Recognition of uteroglobin by a helical minibinder

A phenylalanine near the amino terminus of uteroglobin, a small secreted protein, lay among the aromatic side chains of an 80-residue minibinder. It belonged to a largely helical site with a nonpolar interior and charged edges.

Target sequence: MFMHPGASAEICPSFLEVIKTLFMGTPSNYEAAMEPFSPDQDMSEAGAQLKMMVDTLPQKARDSIMKLLEKIIKSSLCN

Starting binder: DVKKLIKLIKKLFKKDGPFGKQAAKFLIAAFKIAAEEGDEVALKALKLLFYRFLYESAIRKGDKKLQKEAEKELKELLKN

Modelled complex:
Amino acid sequence: MFMHPGASAEICPSFLEVIKTLFMGTPSNYEAAMEPFSPDQDMSEAGAQLKMMVDTLPQKARDSIMKLLEKIIKSSLCN
Amino acid sequence: DVKKLIKLIKKLFKKDGPFGKQAAKFLIAAFKIAAEEGDEVALKALKLLFYRFLYESAIRKGDKKLQKEAEKELKELLKN
Repeated sequence: MFMHPGASAEICPSFLEVIKTLFMGTPSNYEAAMEPFSPDQDMSEAGAQLKMMVDTLPQKARDSIMKLLEKIIKSSLCN
Repeated sequence: DVKKLIKLIKKLFKKDGPFGKQAAKFLIAAFKIAAEEGDEVALKALKLLFYRFLYESAIRKGDKKLQKEAEKELKELLKN
């Protein structure tokens, strides 16, 4: 019979999976990760273009973002 | 600089449902951490991510003003 008030401020694990697949996954992995959010066609198409842009980023930029993602996960931003 | 970007993120994502709320929380946390650590590579990549998403969303919703604004920011980022 209790609720931790701070839990509502966390980034959802489902969204973290979207970010992980965006930078590390295939386009199919990314699309699957987006399904829990029920994207409409406009969002799905925008996301596909975003995925294409991310896949063209230099490895150094992708590595920097992945290090940052690991820090966000470790900081308990999403339980 | 990062503070102004954080305010823009909050303004633009406040009504986007569960995905938009999570995206705003992620971007804000990411910008704060990257800025705190002085990670300029991460800051540039995060800005590219944010403005590319805005650009694509604006095109599909027919928002010409937001499209032009996002396009300007993307061109500036890619110039360097």

All structures and binding changes described here came from computed predictions, and none was measured.

That phenylalanine, target F15, met F19, Q22, A23 and F26 of the binder's second helix. The binder's third helix ran past target I65, M53 and L50 to an acidic patch at D42 and E45. Each round mutated the incumbent, the best design so far, which at first was the starting binder.

Round 1 introduced L48V and R60I, and the variant was predicted to perform far worse than the incumbent. The shorter valine only grazed target M53, while isoleucine stayed against target D42 and E45 but lost the salt bridge to E45. Either loss could have contributed.

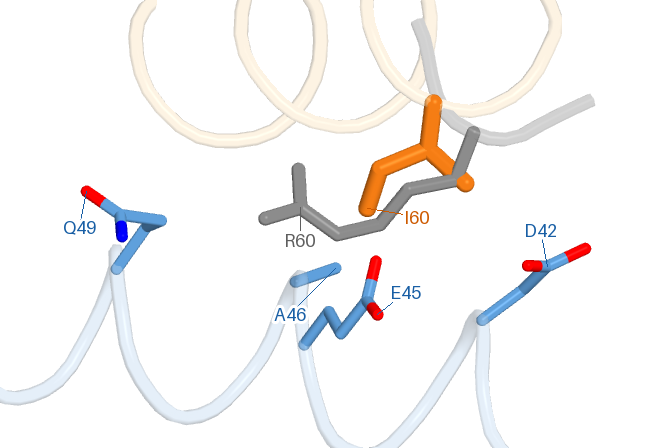
R60I beside target D42, E45 and A46, with the old side chain gray, the new one orange and target residues blue. Throughout, dashed lines are the polar contacts of just the one model drawn; the text follows the consensus of the predictions, so the two can differ.

Round 2, with F19L, L46M and R60D, brought a loss in predicted affinity. Leucine kept the phenylalanine's target partners, F15, M34, F37 and M43, and methionine still met target I65. Aspartate 60 made no lasting contact, plausibly because it was short and repelled by the acidic patch.

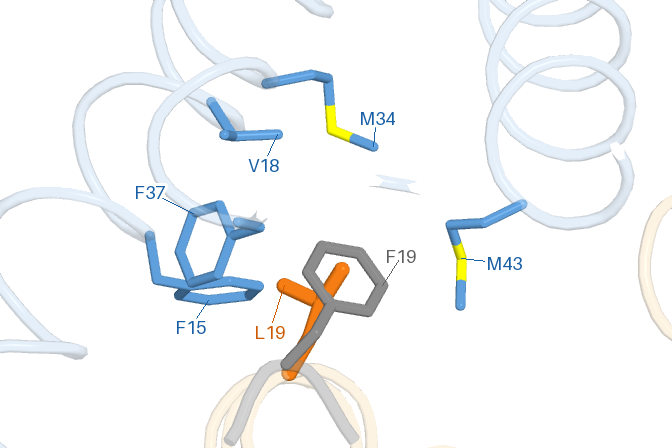
F19L among target F15, M34, F37 and M43.

After A23R, A29G and A42V in round 3, modelled binding fell sharply. The original alanines had rested on target F15, brushed L77 and skimmed S64, I65 and L68, respectively. The variant could not be placed reliably, so crowding by the larger residues and loosening of the helix by glycine remained conjectures.

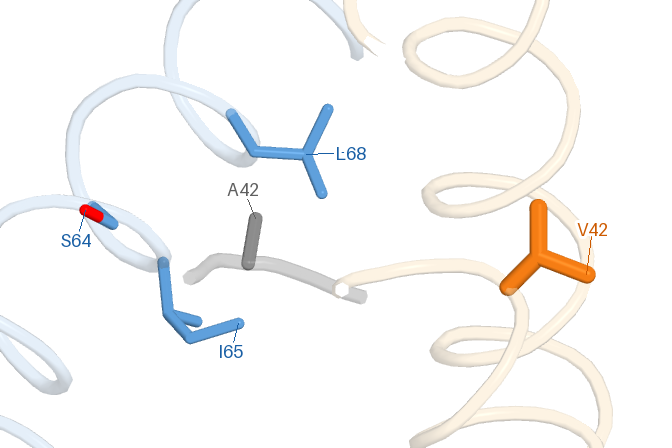
A42V, overlaid on the earlier pose, near target S64, I65 and L68.

Compared with the incumbent, the round 4 binder carrying A42I, S57I and R60M showed a large loss of computed affinity. No dependable arrangement emerged. Uncharged methionine could not have preserved the salt bridge to target E45, and both isoleucines added bulk where small residues had made glancing contact.

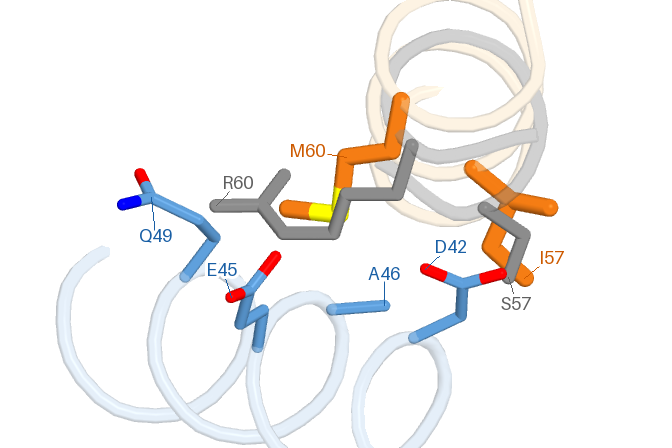
R60M and S57I with target D42, E45, A46 and Q49.

In round 5, the mutations Q22H, E37P and A45I left predicted affinity about the same and were not kept. Histidine retained glutamine's packing but lost its hydrogen bond to the target C12 backbone. Isoleucine reached target A61 as well as I65. Proline gave up the salt bridge to target K71, but binder D39 took it over, perhaps compensating.

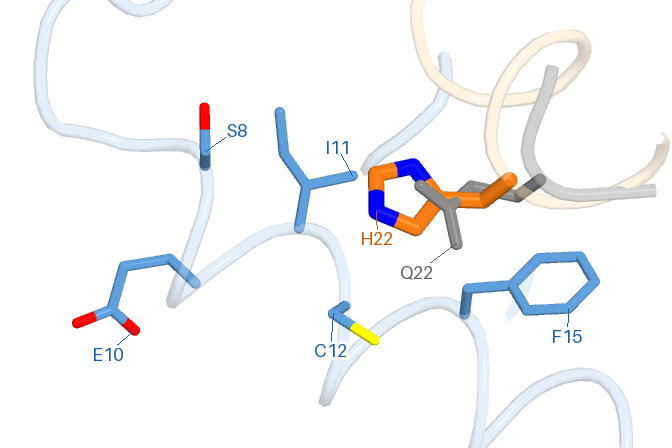
Q22H beside target I11, C12 and F15.

Relative to the incumbent, Q22H, A23V and R52Y in round 6 greatly weakened the modelled association, leaving its geometry uncertain. Because histidine had been tolerated in round 5, suspicion fell on valine crowding target F15, or on tyrosine replacing an arginine that had lain along target L50 and M53.

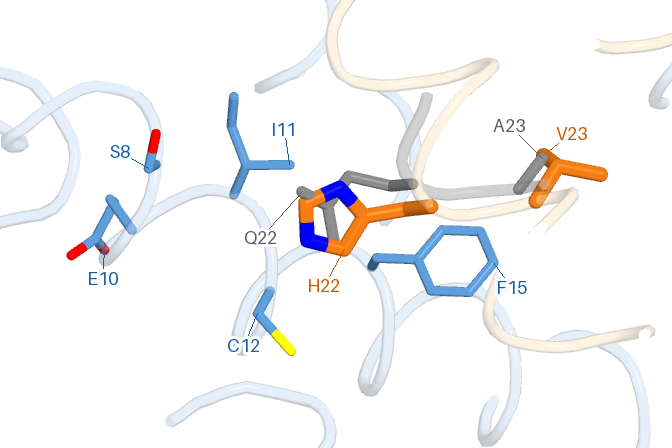
Q22H and A23V with target I11, C12 and F15.

The round 7 variant, carrying A42I, L49V and S57P, was predicted to perform far worse and had no reliable placement. Valine may have fallen short of target F23 and L50, which leucine had reached. Bulk at binder position 42 and a proline within the third helix were also plausible causes.

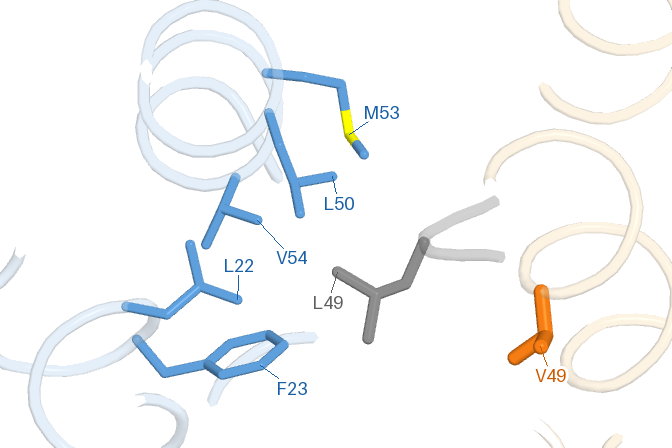
L49V, overlaid on the earlier pose, near target F23, L50, M53 and V54.

Round 8 combined A42V, L48Q and R60A, for a large loss in expected affinity. Contacts could not be assigned with confidence, but the mutations had removed the charge that paired with target E45 and replaced a nonpolar partner of target M53 with a polar one.

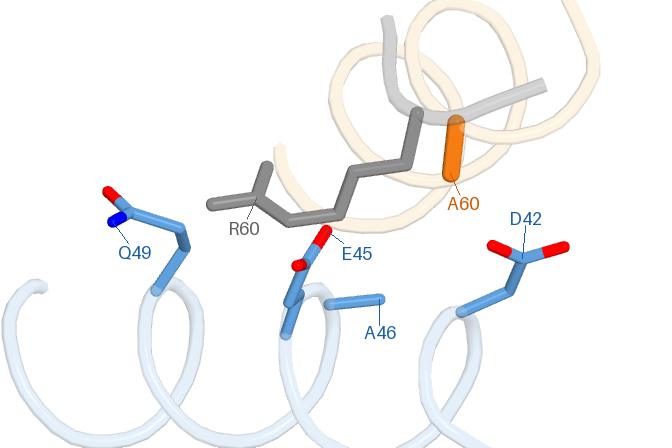
R60A with target D42, E45 and A46.

After E37T, A42D and R52V in round 9, computed binding was essentially unchanged, and the incumbent stayed. The binder shifted, with valine 52 meeting target F23 and L50 where arginine had met L50 and M53. Threonine let go of target K71, but the new aspartate formed a salt bridge to that lysine and rested against target L68. As in round 5, another acid appeared to stand in for binder E37.

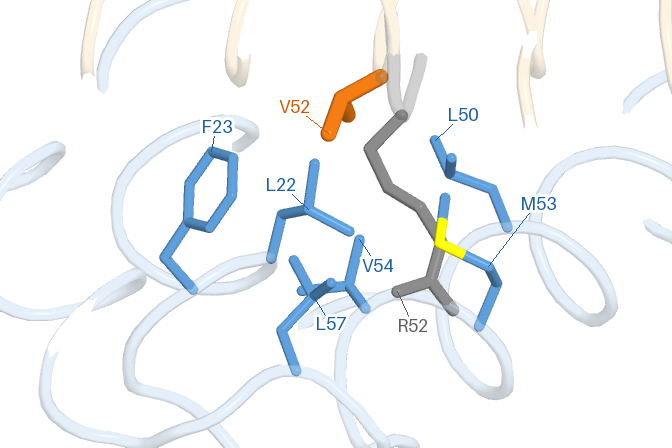
R52V near target F23, L50 and M53, with the old binder overlaid on the new pose.

The round 10 binder, carrying Q22N and V41A, showed lower predicted affinity than the incumbent. Asparagine kept target F15 but lost I11 and C12, including the backbone hydrogen bond. Alanine merely brushed target A61 and S64, whereas valine had sat against K60 and A61. Both side chains may simply have been too short.

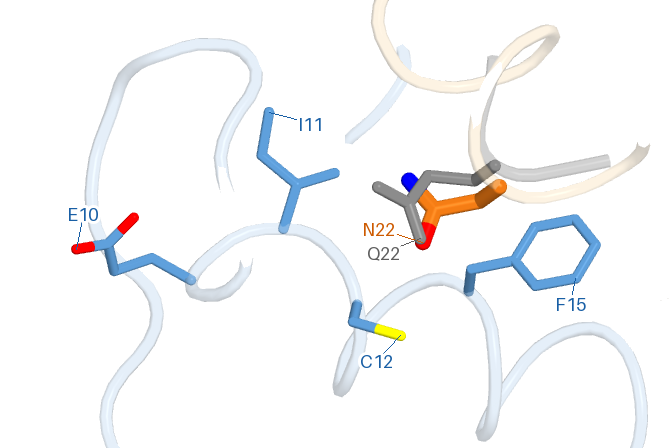
Q22N beside target I11, C12 and F15.

In round 11, I33A and A42E severely compromised modelled affinity, and no trustworthy complex resulted. Alanine removed most of a side chain that had covered target L68 and K71. Glutamate may also have fitted less well than the shorter aspartate of round 9, but the effects could not be separated.

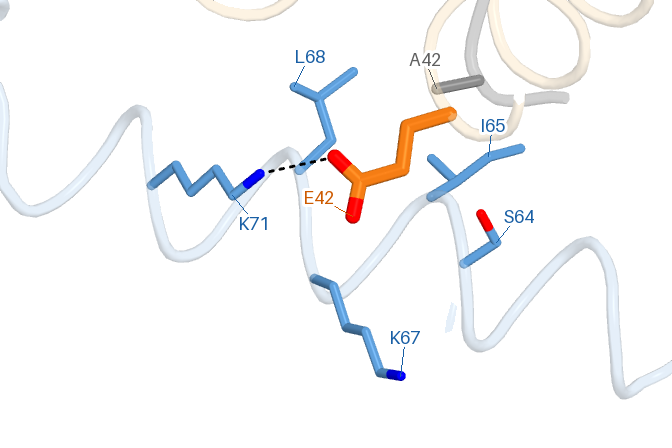
A42E with target S64, L68 and K71.

A23K and F26N, in round 12, greatly weakened the predicted association and left the binder's position unresolved. Binder F26 had nestled among target F15, I19, L69 and I72, nonpolar surroundings that probably suited an amide poorly. Lysine added length and charge where alanine had touched target F15.

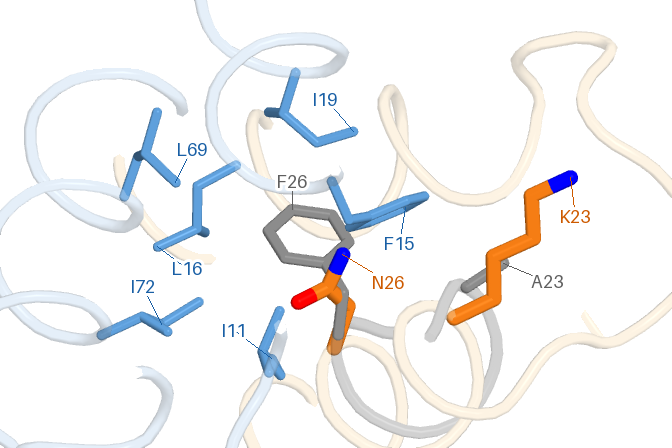
F26N and A23K, overlaid on the earlier pose, near target F15, I19, L69 and I72.

The F26I and E56R variant of round 13 performed worse than the incumbent in the prediction. Isoleucine kept target F15 and reached L77 but lost I19, L69 and I72, suggesting that nonpolar character alone could not replace the ring. Arginine kept target Q49 and traded A46 for M53, and its reversed charge may have shared the cost.

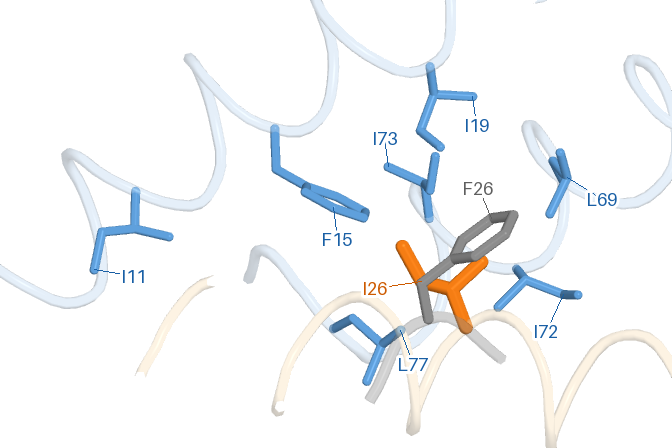
F26I among target F15, I19, I72 and L77.

Round 14 paired A42L with L49A and gave a steep loss in computed affinity, without a credible binding geometry. Leucine may have crowded the target helix around S64 and L68, while alanine probably could not reach target F23 and L50 as binder L49 had.

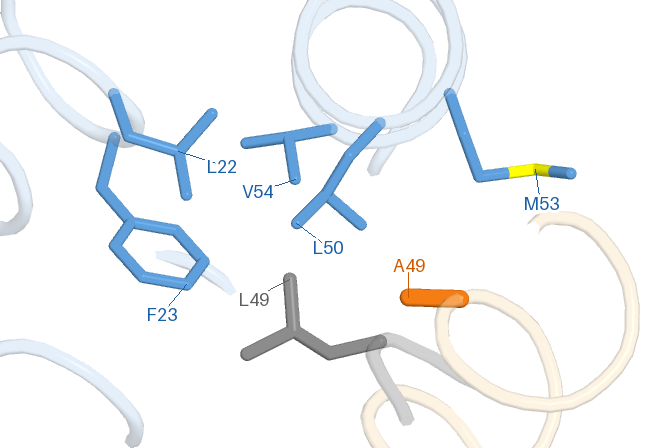
L49A with target F23, L50, M53 and V54.

After P18E, V41I and S57I in round 15, predicted binding improved, and this variant became the incumbent. Glutamate met target I11, where proline had made no stable contact. Isoleucine 41 remained on target A61, and isoleucine 57 settled against target A46, which serine had only grazed. Nearby, binder F53 gained target M43, and binder K61 formed a salt bridge to target D42. The wider coverage plausibly helped, though no mutation could be credited alone.

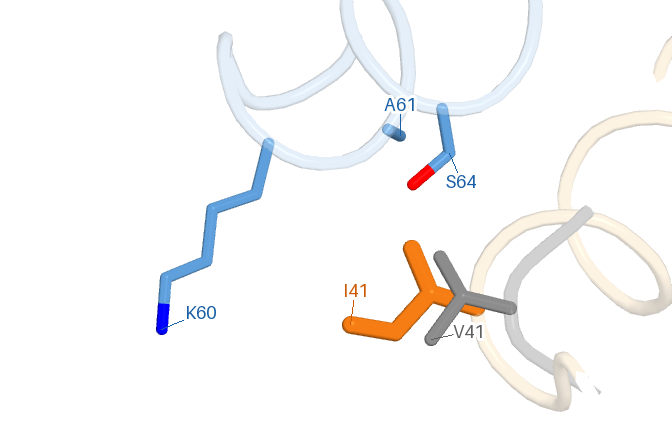
V41I beside target K60, A61 and S64.

Compared with this new incumbent, the round 16 binder carrying D16L and A30M showed a gain in predicted affinity, and both mutations were carried forward. Binder position 16, in a loop, had no persistent target contact before or after. Alanine 30 had scarcely reached target L68 and I72, whereas methionine lay against F23 and I72, apparently filling nonpolar space. Binder F26 also gained target C12 and L16, and binder K25 hydrogen bonded to the target L77 backbone. Methionine was the likelier contributor, but it was not tested separately.

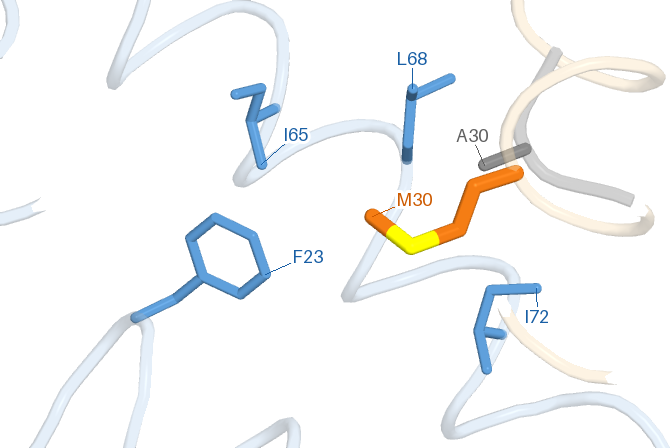
A30M among target F23, I65, L68 and I72.

In round 17, K25I and I33L made little difference to expected affinity and were not retained. Isoleucine still touched target L77 but could not form lysine's hydrogen bond. Leucine 33 kept target L68, K71 and I72, as suited an exchange between similar nonpolar side chains.

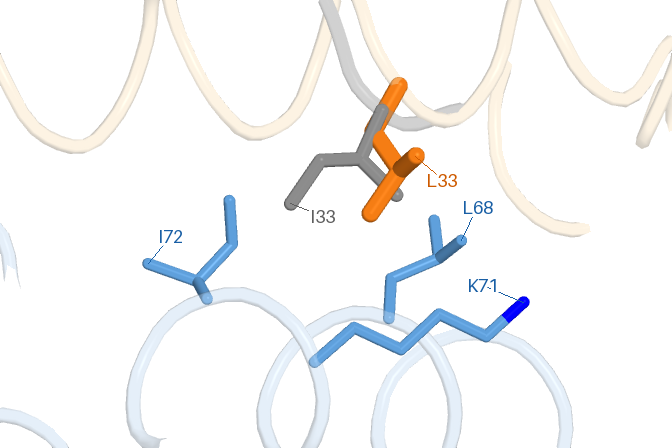
I33L beside target L68, K71 and I72.

The best design was therefore that of round 16, carrying D16L, P18E, A30M, V41I and S57I. It was predicted to bind far better than the starting binder, through a confidently modelled interface.

Final binder: DVKKLIKLIKKLFKKLGEFGKQAAKFLIAMFKIAAEEGDEIALKALKLLFYRFLYEIAIRKGDKKLQKEAEKELKELLKN

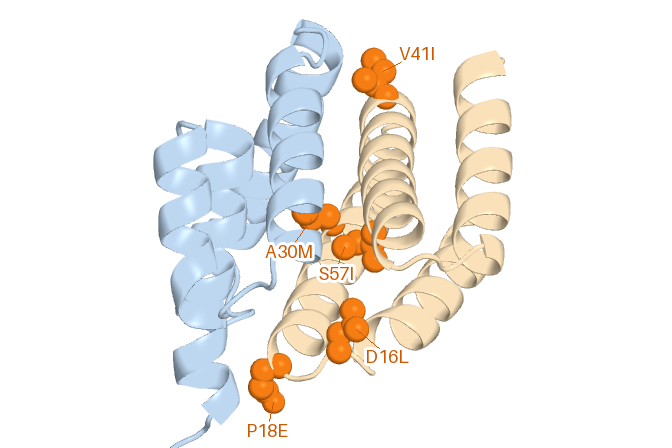
The final complex, with the target pale blue, the binder pale orange and side chains that differ from the start as orange spheres.

Since mutations always came in groups, the preferences of single positions remained inferences. The predictions favored a nonpolar core, with binder F19 and F26 around target F15, methionine at 30 reaching target F23 and I72, isoleucine or leucine at 33, and binder L48, L49 and F53 over target L50 and M53. Isoleucines at binder positions 41 and 57 flanked this surface, and glutamine or histidine at 22 reached target I11 and C12. At the edges they favored complementary charge, with binder R60 and K61 facing the acidic patch and an acid at binder position 37, 39 or 42 paired with target K71.

The predictions disfavored variants that enlarged binder A23, shortened L48 or L49, or replaced F26 or R60. Alanine was the safest residue at binder position 42, where valine, isoleucine, leucine and glutamate all accompanied large predicted losses. Only aspartate was tolerated in its place, in a shifted complex that gave it a salt bridge.